Mutating an antibody Fv against a Corynebacterium DUF3263 protein

The surface this antibody covered, on a DUF3263 domain-containing protein from Corynebacterium, consisted of several helical stretches and a short connecting loop. It mixed charged and polar side chains, including several arginines, with a few nonpolar ones. All structures and outcomes described here were predicted by a structural model, and none was verified by experiment.

Target sequence, possibly one domain of the protein: MSMPASVNPENSALSERERAMLEFERQWWRHPGAKGEAIQDRFGVKPVRYFQQLNRLIEKPEALDFDPVLVRTLLRRREE

Starting Fv: VH: EVQLVESGGVLVKPGGSLKLSCAASGFTFSSYMMSWVRQTPEKRLEWVATISRKGNYQYYTDDVKGRFTVSRDNARNNLFLQMSHLRSEDTGIYYCSRIDVDGGKIFWGRGTTLTVSS VL: DIQMTQSPTSLSVSVGETVTITCRISENIDDYLAWYQQKEGKSPQLLVYAASNLADGVPSRFSGSGSGTQYSLKINSLQSEDFGNYYCQHYWGWLTTFGGGTKVEIK

Predicted structure:
Amino acid sequence: MSMPASVNPENSALSERERAMLEFERQWWRHPGAKGEAIQDRFGVKPVRYFQQLNRLIEKPEALDFDPVLVRTLLRRREE
Amino acid sequence: EVQLVESGGVLVKPGGSLKLSCAASGFTFSSYMMSWVRQTPEKRLEWVATISRKGNYQYYTDDVKGRFTVSRDNARNNLFLQMSHLRSEDTGIYYCSRIDVDGGKIFWGRGTTLTVSS
Amino acid sequence: DIQMTQSPTSLSVSVGETVTITCRISENIDDYLAWYQQKEGKSPQLLVYAASNLADGVPSRFSGSGSGTQYSLKINSLQSEDFGNYYCQHYWGWLTTFGGGTKVEIK
């Protein structure tokens, strides 16, 4: 699968899904259940799998380049 | 009994347009993401498009972006694939598929055959 | 993007032989891998999901194994009804891809 036209070539290692996940994490969720429903609706996976994917994603240098503040925040929350 | 019945596949000239349909029954259609997967004459399976449960997110393989539109009608349990600017490389069997809630198991329809040829 | 390489492309074998088909993936997919069988003129059918779980009704001569980036489908004592095409599929995210397929045919 080729990358979308808007993808920065150095960030081409981030797939469309990976960028969508980081954009999704920028949103605020009123309740954990609401986030879970939105995860399944947008990404088609159960929350457990989504968070496994997110945990790998935020360790990538390309994710940090995409949104340093978000990624550092997510890494900090994971350590708590 | 879960059923997915595709229709609309025909012979079309290059550059033509066509809309494929899929009638779903035997399950709560609006609870599942749906996909189109095609099989080439060389027997390769290729993902084409996926649509979210509510229809508000659509995803496409690069080859079809800008040419194909996936949509759904949850009130009538139908999935659609609107195709335009068809190429000979679009020839194949098009399967409507239900993606299981855990994202793993695909339930496949019967397929409908599209031939794009002069 | 996750790349999948399925091998071999084809096998010519006799009834009773043991067959192994391999799928290599460019990233760890944590066992989110399925195998499908497609007989001539039919839709693909699920054989194995989650790398090693047999789907309902699948004979025990089929087995899946592997982890991480390499997975295998094994057919012990192949039967005449097992000839056809086999595909691996990852389902790590919403964008799924398939291996190139393996045609298993009579020698």

Numbering is sequential along each chain and follows no antibody scheme. Binder residues carry VH or VL, and residues without a chain label belong to the target. Each variant was built on, and compared with, the template, meaning the best design up to that point.

The first variant combined VL Y32F and VL W94R. In CDR-L1, VL Tyr32 had rested on Arg49 and hydrogen-bonded to Gln52, while VL Trp94 in CDR-L3 lay against Arg17 and Phe43. As a result of the pair, predicted affinity fell sharply. The variant could not be placed reliably on the target, so neither mutation could be singled out.

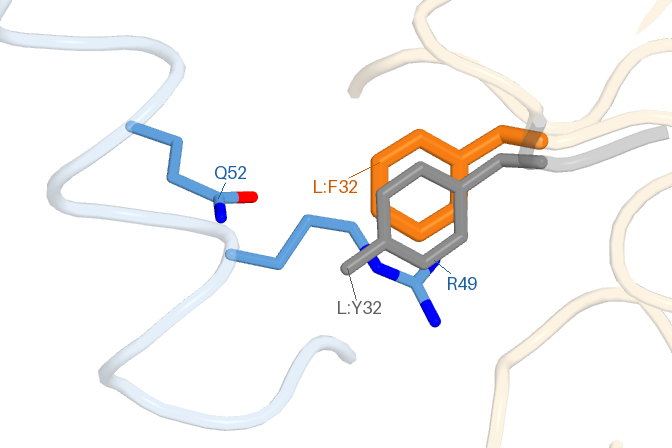
VL Y32F near Arg49 and Gln52, overlaid on the earlier pose, with the old side chain gray, the new one orange and target residues blue. Dashes in these pictures mark polar contacts in a single prediction; a bond that most other predictions lack is treated as absent in the text.

VH D102R reversed the charge of a CDR-H3 aspartate that touched Lys46 and made a backbone hydrogen bond to Arg49. This variant was expected to bind far more weakly than the template. No dependable pose emerged, but an arginine beside two positive target residues would plausibly be repelled.

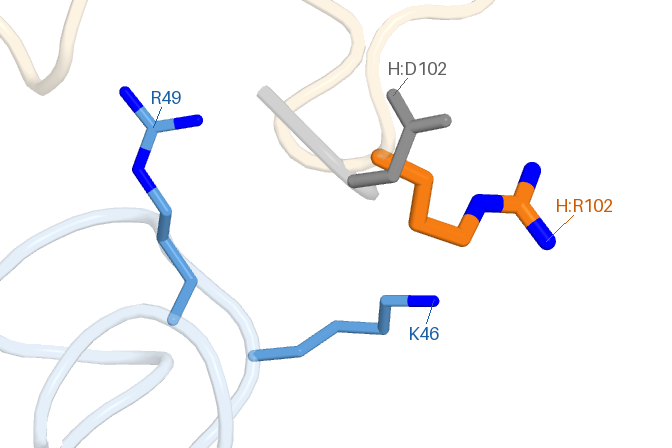
VH D102R with Lys46 and Arg49.

VL Y91F removed the hydroxyl from a CDR-L3 tyrosine whose backbone bonded to Arg49. Introducing it gave tighter predicted binding, and the variant became the template. The phenylalanine only grazed Gly44 and Arg49, while VL Glu27 and VL Trp92 gained contacts with Arg17. A less polar ring may have let the loop settle differently.

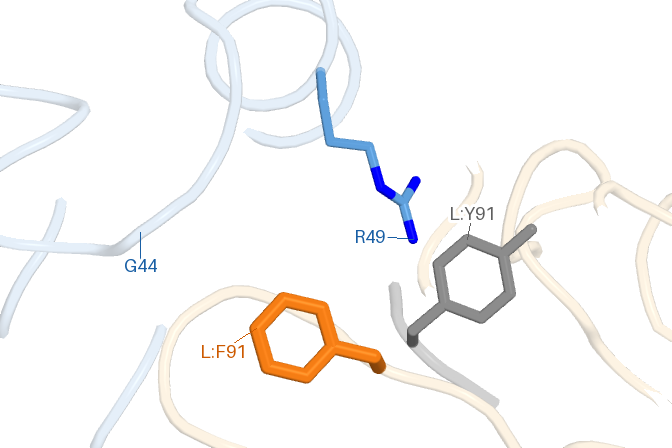
VL Y91F with Gly44 and Arg49.

VH K54R and VH G103D came together. The CDR-H2 lysine had formed a salt bridge with Asp41, and the CDR-H3 glycine had no lasting contact. The variant was predicted to gain affinity, and both mutations were carried forward. VH Arg54 kept the salt bridge, and VH Asp103 brushed Arg49. Both charges complemented their neighbours, but their contributions were not separated.

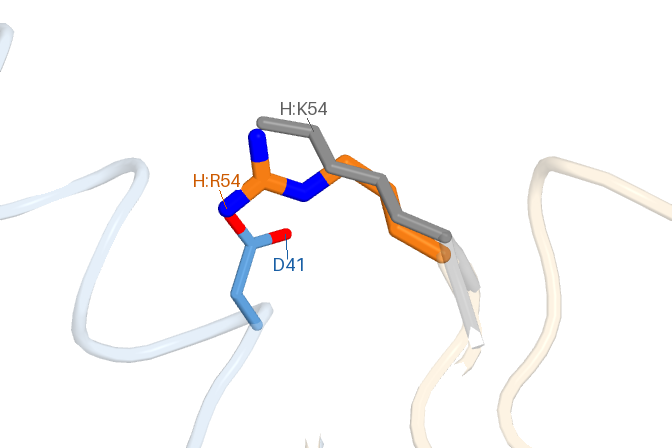
VH K54R with Asp41.

VL F91Y restored the hydroxyl to a ring that by now lay against Val45, with its backbone bonded to Arg49. The modelled binder then bound less readily. The tyrosine kept the backbone bond but lost Val45, suggesting that a polar tip suited this nonpolar spot poorly.

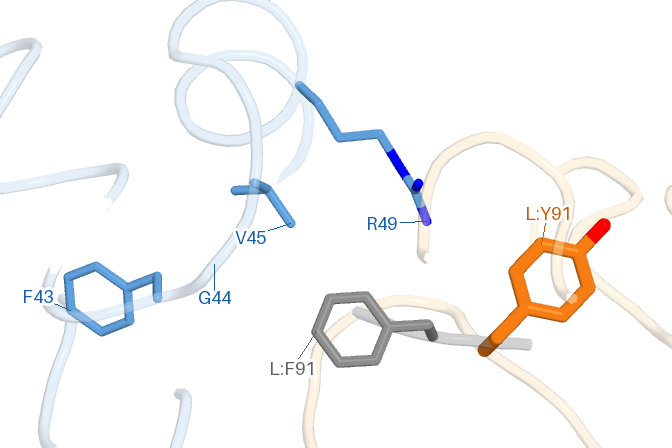
VL F91Y with Phe43, Gly44, Val45 and Arg49.

VL Y32L replaced the ring resting on Arg49 with a branched side chain. As a result, computed affinity decreased. Leucine still touched Arg49, but contacts with Phe43, Val45 and Gln53 were lost elsewhere. A flat ring may have been the better partner for arginine's planar end.

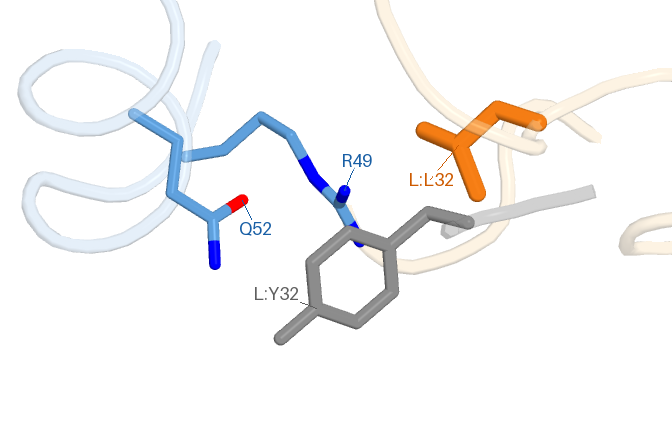
VL Y32L with Arg49 and Gln52.

VL D30W was paired with VL F91D. The CDR-L1 aspartate had made a salt bridge with Arg49 and a hydrogen bond to Gln53, and the phenylalanine had leaned on Val45. Much weaker binding than the template's was predicted. VL Trp30 lay against Arg56, and VL Asp91 retained only the backbone bond to Arg49. Losing either the charge pair or the nonpolar contact could have been responsible.

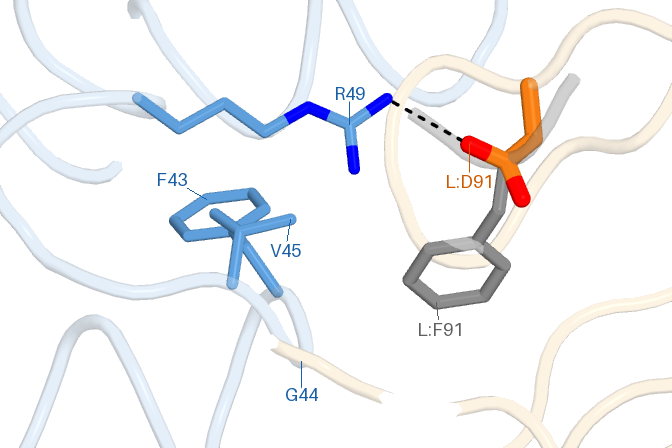
VL F91D with Phe43, Gly44, Val45 and Arg49.

VH Y59F and VL D30L altered a CDR-H2 tyrosine hydrogen-bonded to Arg42 and the aspartate that held Arg49 and Gln53. With both introduced, modelled binding was far looser. VH Phe59 still touched Arg42 and VL Leu30 met Gln52 and Arg56, but simple packing apparently could not replace the polar bonds at one or both sites.

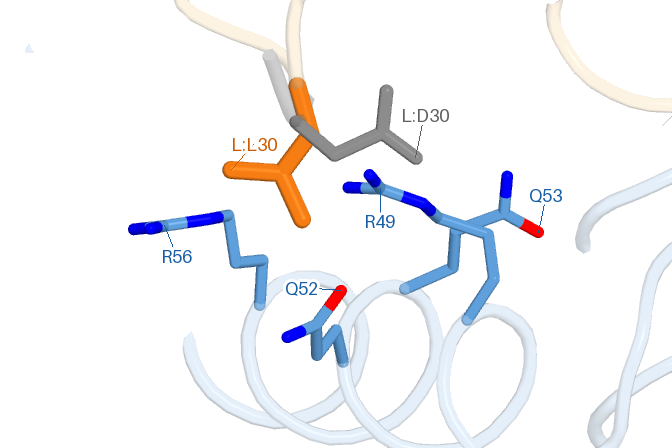
VL D30L with Arg49, Gln52, Gln53 and Arg56.

VH Y59N changed the same partner of Arg42, alongside VL N28Y at an asparagine that scarcely reached Arg56. The variant was predicted to lose a great deal of affinity. VL Tyr28 settled against Arg56, whereas VH Asn59 made no stable contact. Asparagine was probably too short to reach Arg42, although its effect was not isolated.

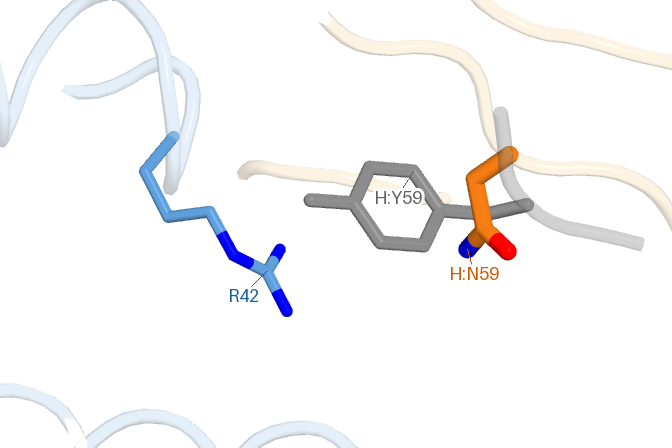
VH Y59N with Arg42.

VL W94R was then made alone. The tryptophan had covered Glu16, Arg17, Ala20 and Phe43, and shared a backbone-to-backbone hydrogen bond with Phe43. In the model, the binder now bound far less readily. The arginine lost those contacts and sat near Arg42, likely adding charge repulsion to the loss of a broad packing surface.

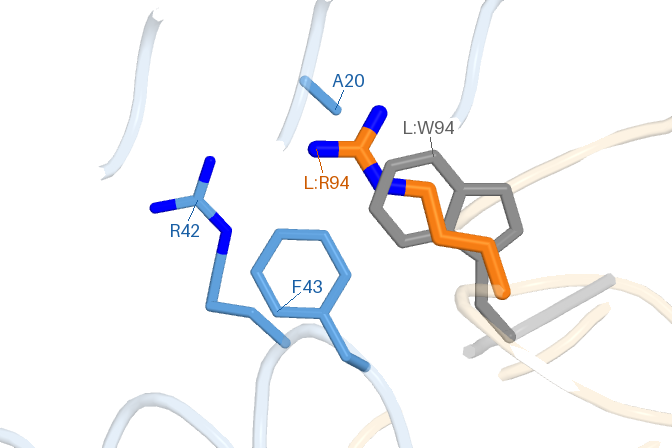
VL W94R with Ala20, Arg42 and Phe43, the earlier binder overlaid on the new pose.

VL G93L added a side chain where glycine had offered only a backbone hydrogen bond to Arg17. As a result, predicted affinity rose greatly, and this variant became the template. The leucine nestled against Arg17, Met21 and Phe43, and VH Arg53 gained contacts with Glu37, Gln40 and Asp41. Leucine probably covered a nonpolar patch that glycine had left unfilled.

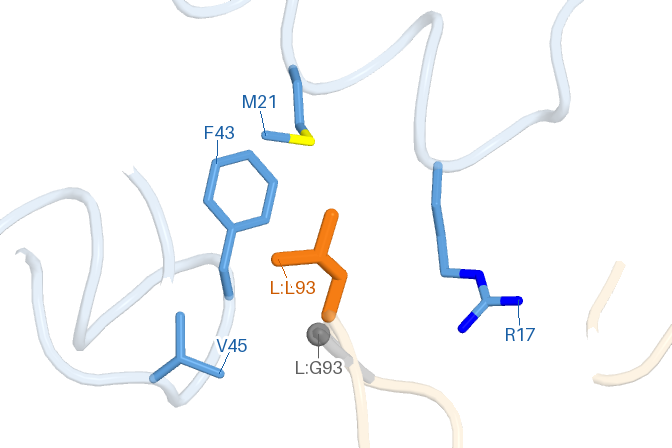
VL G93L with Arg17, Met21, Phe43 and Val45.

VL Y32F and VL W92Y changed the ring on Arg49 and a tryptophan spanning Arg17, Met21, Val45, Arg49, Tyr50 and Gln53. The variant was expected to bind much more weakly than the template. VL Phe32 stayed on Arg49, but VL Tyr92 reached only Arg17, Met21 and Gln53. That smaller footprint may have mattered, as may the hydroxyl removed from VL Tyr32.

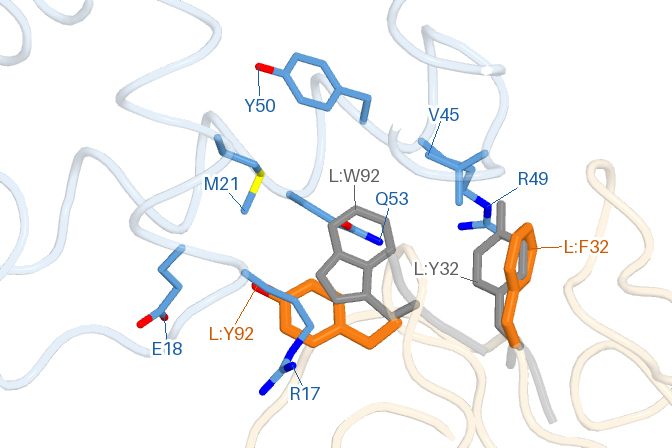
VL W92Y and VL Y32F with Arg17, Met21, Val45, Arg49, Tyr50 and Gln53.

VL L93Y enlarged the residue lying against Arg17, Met21 and Phe43. Its introduction made computed binding far looser. The tyrosine kept those partners and added Val45, Tyr50 and Gln53, but VL Trp92 lost Met21 and its backbone bond to Arg17. The ring seemed to crowd its neighbour, so touching more of the target brought no benefit.

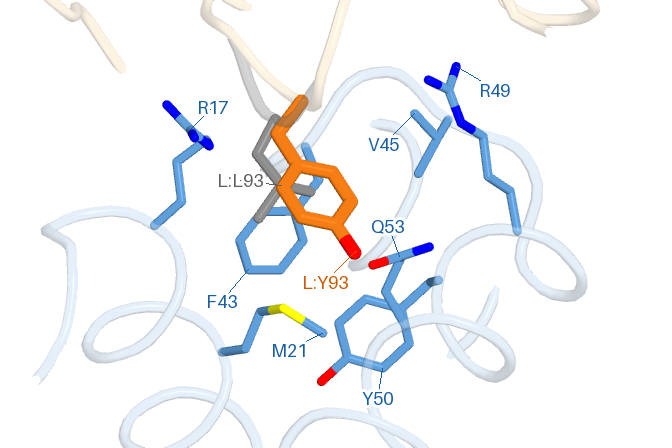
VL L93Y with Arg17, Met21, Phe43, Val45, Tyr50 and Gln53.

VL W92Y, on its own, replaced the tryptophan that stretched from Arg17 and Met21 across to Tyr50 and Gln53. The variant lost predicted affinity. Tyrosine kept the backbone bond to Arg17 but packed against only Arg49 and Gln53, presumably because one ring could not span the same surface. The loss was milder than in the double mutant, hinting that VL Y32F had also contributed there.

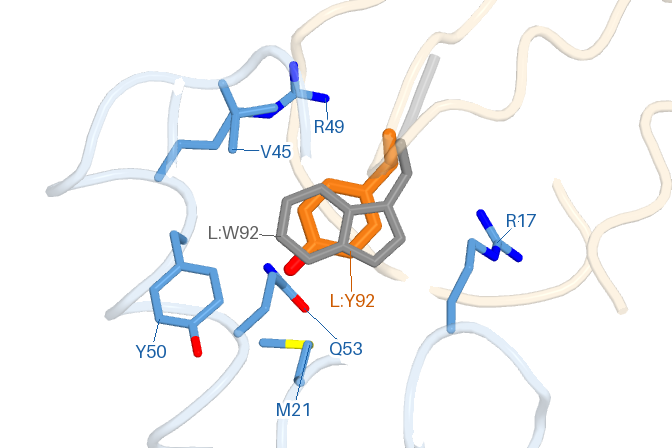
VL W92Y with Arg17, Met21, Val45, Arg49, Tyr50 and Gln53.

VL F91L exchanged the ring that now covered Gly44 and Val45 for a smaller nonpolar group. The binder was predicted to engage the target far less readily. Only the backbone bond to Arg49 remained at this position, suggesting that the site needed the ring's size and shape as well as its nonpolar character.

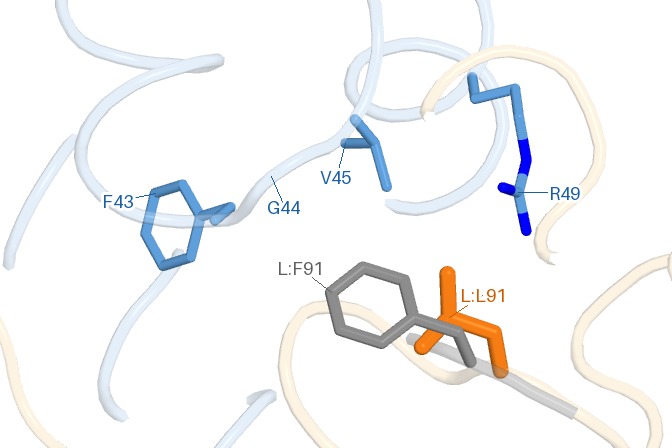
VL F91L with Phe43, Gly44, Val45 and Arg49.

VL L95Q put a polar side chain in place of a CDR-L3 leucine touching Arg17. After this mutation, predicted affinity roughly held, and the template was left unchanged. Glutamine made the same contact, so the position apparently did not require a strictly nonpolar residue.

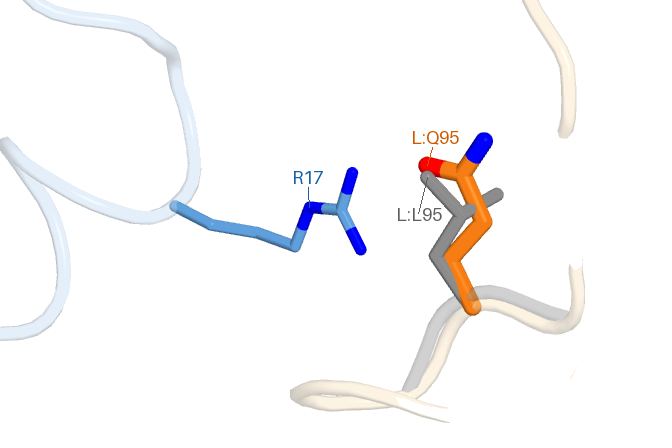
VL L95Q with Arg17.

VH Y57F took the hydroxyl from a CDR-H2 ring lying on Arg42. Binding was expected to be about on par with the template, and the mutation was not kept. Phenylalanine preserved the contact, suggesting that the ring did the work. VH Arg53 lost bonds to Glu37 and Asp41, and the contacts did not explain why this cost so little.

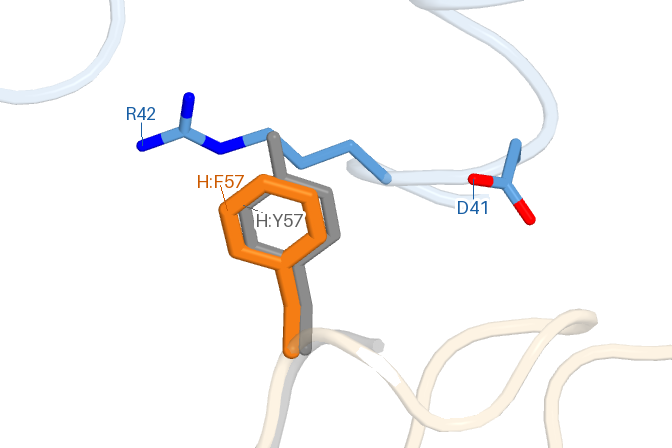
VH Y57F with Asp41 and Arg42.

VH S52K placed a long, positive side chain where a CDR-H2 serine had lightly touched Asp41. The modelled binder then bound far less readily. No trustworthy pose was found, so crowding by the lysine remained only a guess.

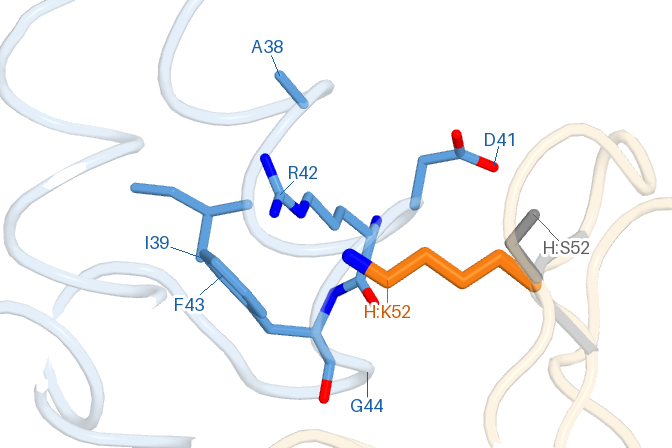
VH S52K near Ala38, Asp41, Arg42 and Phe43, overlaid on the earlier pose.

The best design was the template established by VL G93L, which also carried VL Y91F, VH K54R and VH G103D. It was predicted to bind far more strongly than the starting Fv, through a confidently modelled interface.

Final Fv: VH: EVQLVESGGVLVKPGGSLKLSCAASGFTFSSYMMSWVRQTPEKRLEWVATISRRGNYQYYTDDVKGRFTVSRDNARNNLFLQMSHLRSEDTGIYYCSRIDVDDGKIFWGRGTTLTVSS VL: DIQMTQSPTSLSVSVGETVTITCRISENIDDYLAWYQQKEGKSPQLLVYAASNLADGVPSRFSGSGSGTQYSLKINSLQSEDFGNYYCQHFWLWLTTFGGGTKVEIK

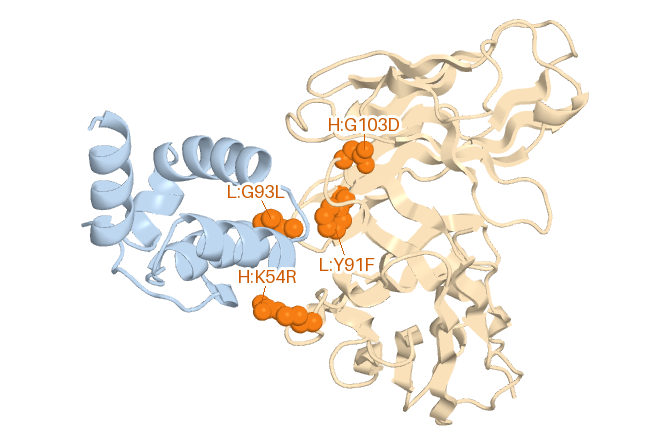
The final complex, with the target pale blue, the binder pale orange and side chains that differ from the start as orange spheres.

Overall, the predictions favored a closely fitted, largely nonpolar CDR-L3: phenylalanine at VL 91 over Gly44 and Val45, leucine at VL 93 against Met21 and Phe43, and broad tryptophans at VL 92 and VL 94 around Arg17. They also favored tyrosine at VL 32 on Arg49. Around this core, the best design matched the target's charges, with VH Arg53 and VH Arg54 facing the acidic patch of Glu37 and Asp41, VH Asp102 facing Lys46, and VL Asp30 facing Arg56, while VH Tyr59 bonded to the backbone of Arg42. The case for keeping those last two binder residues rested on paired mutations.

The predictions tolerated glutamine at VL 95 and phenylalanine at VH 57. They argued against arginine at VH 102 or VL 94, near the target's own positive charges, against lysine at VH 52, against shrinking the core aromatic residues, and against a hydroxyl at VL 91 or a bulky ring at VL 93.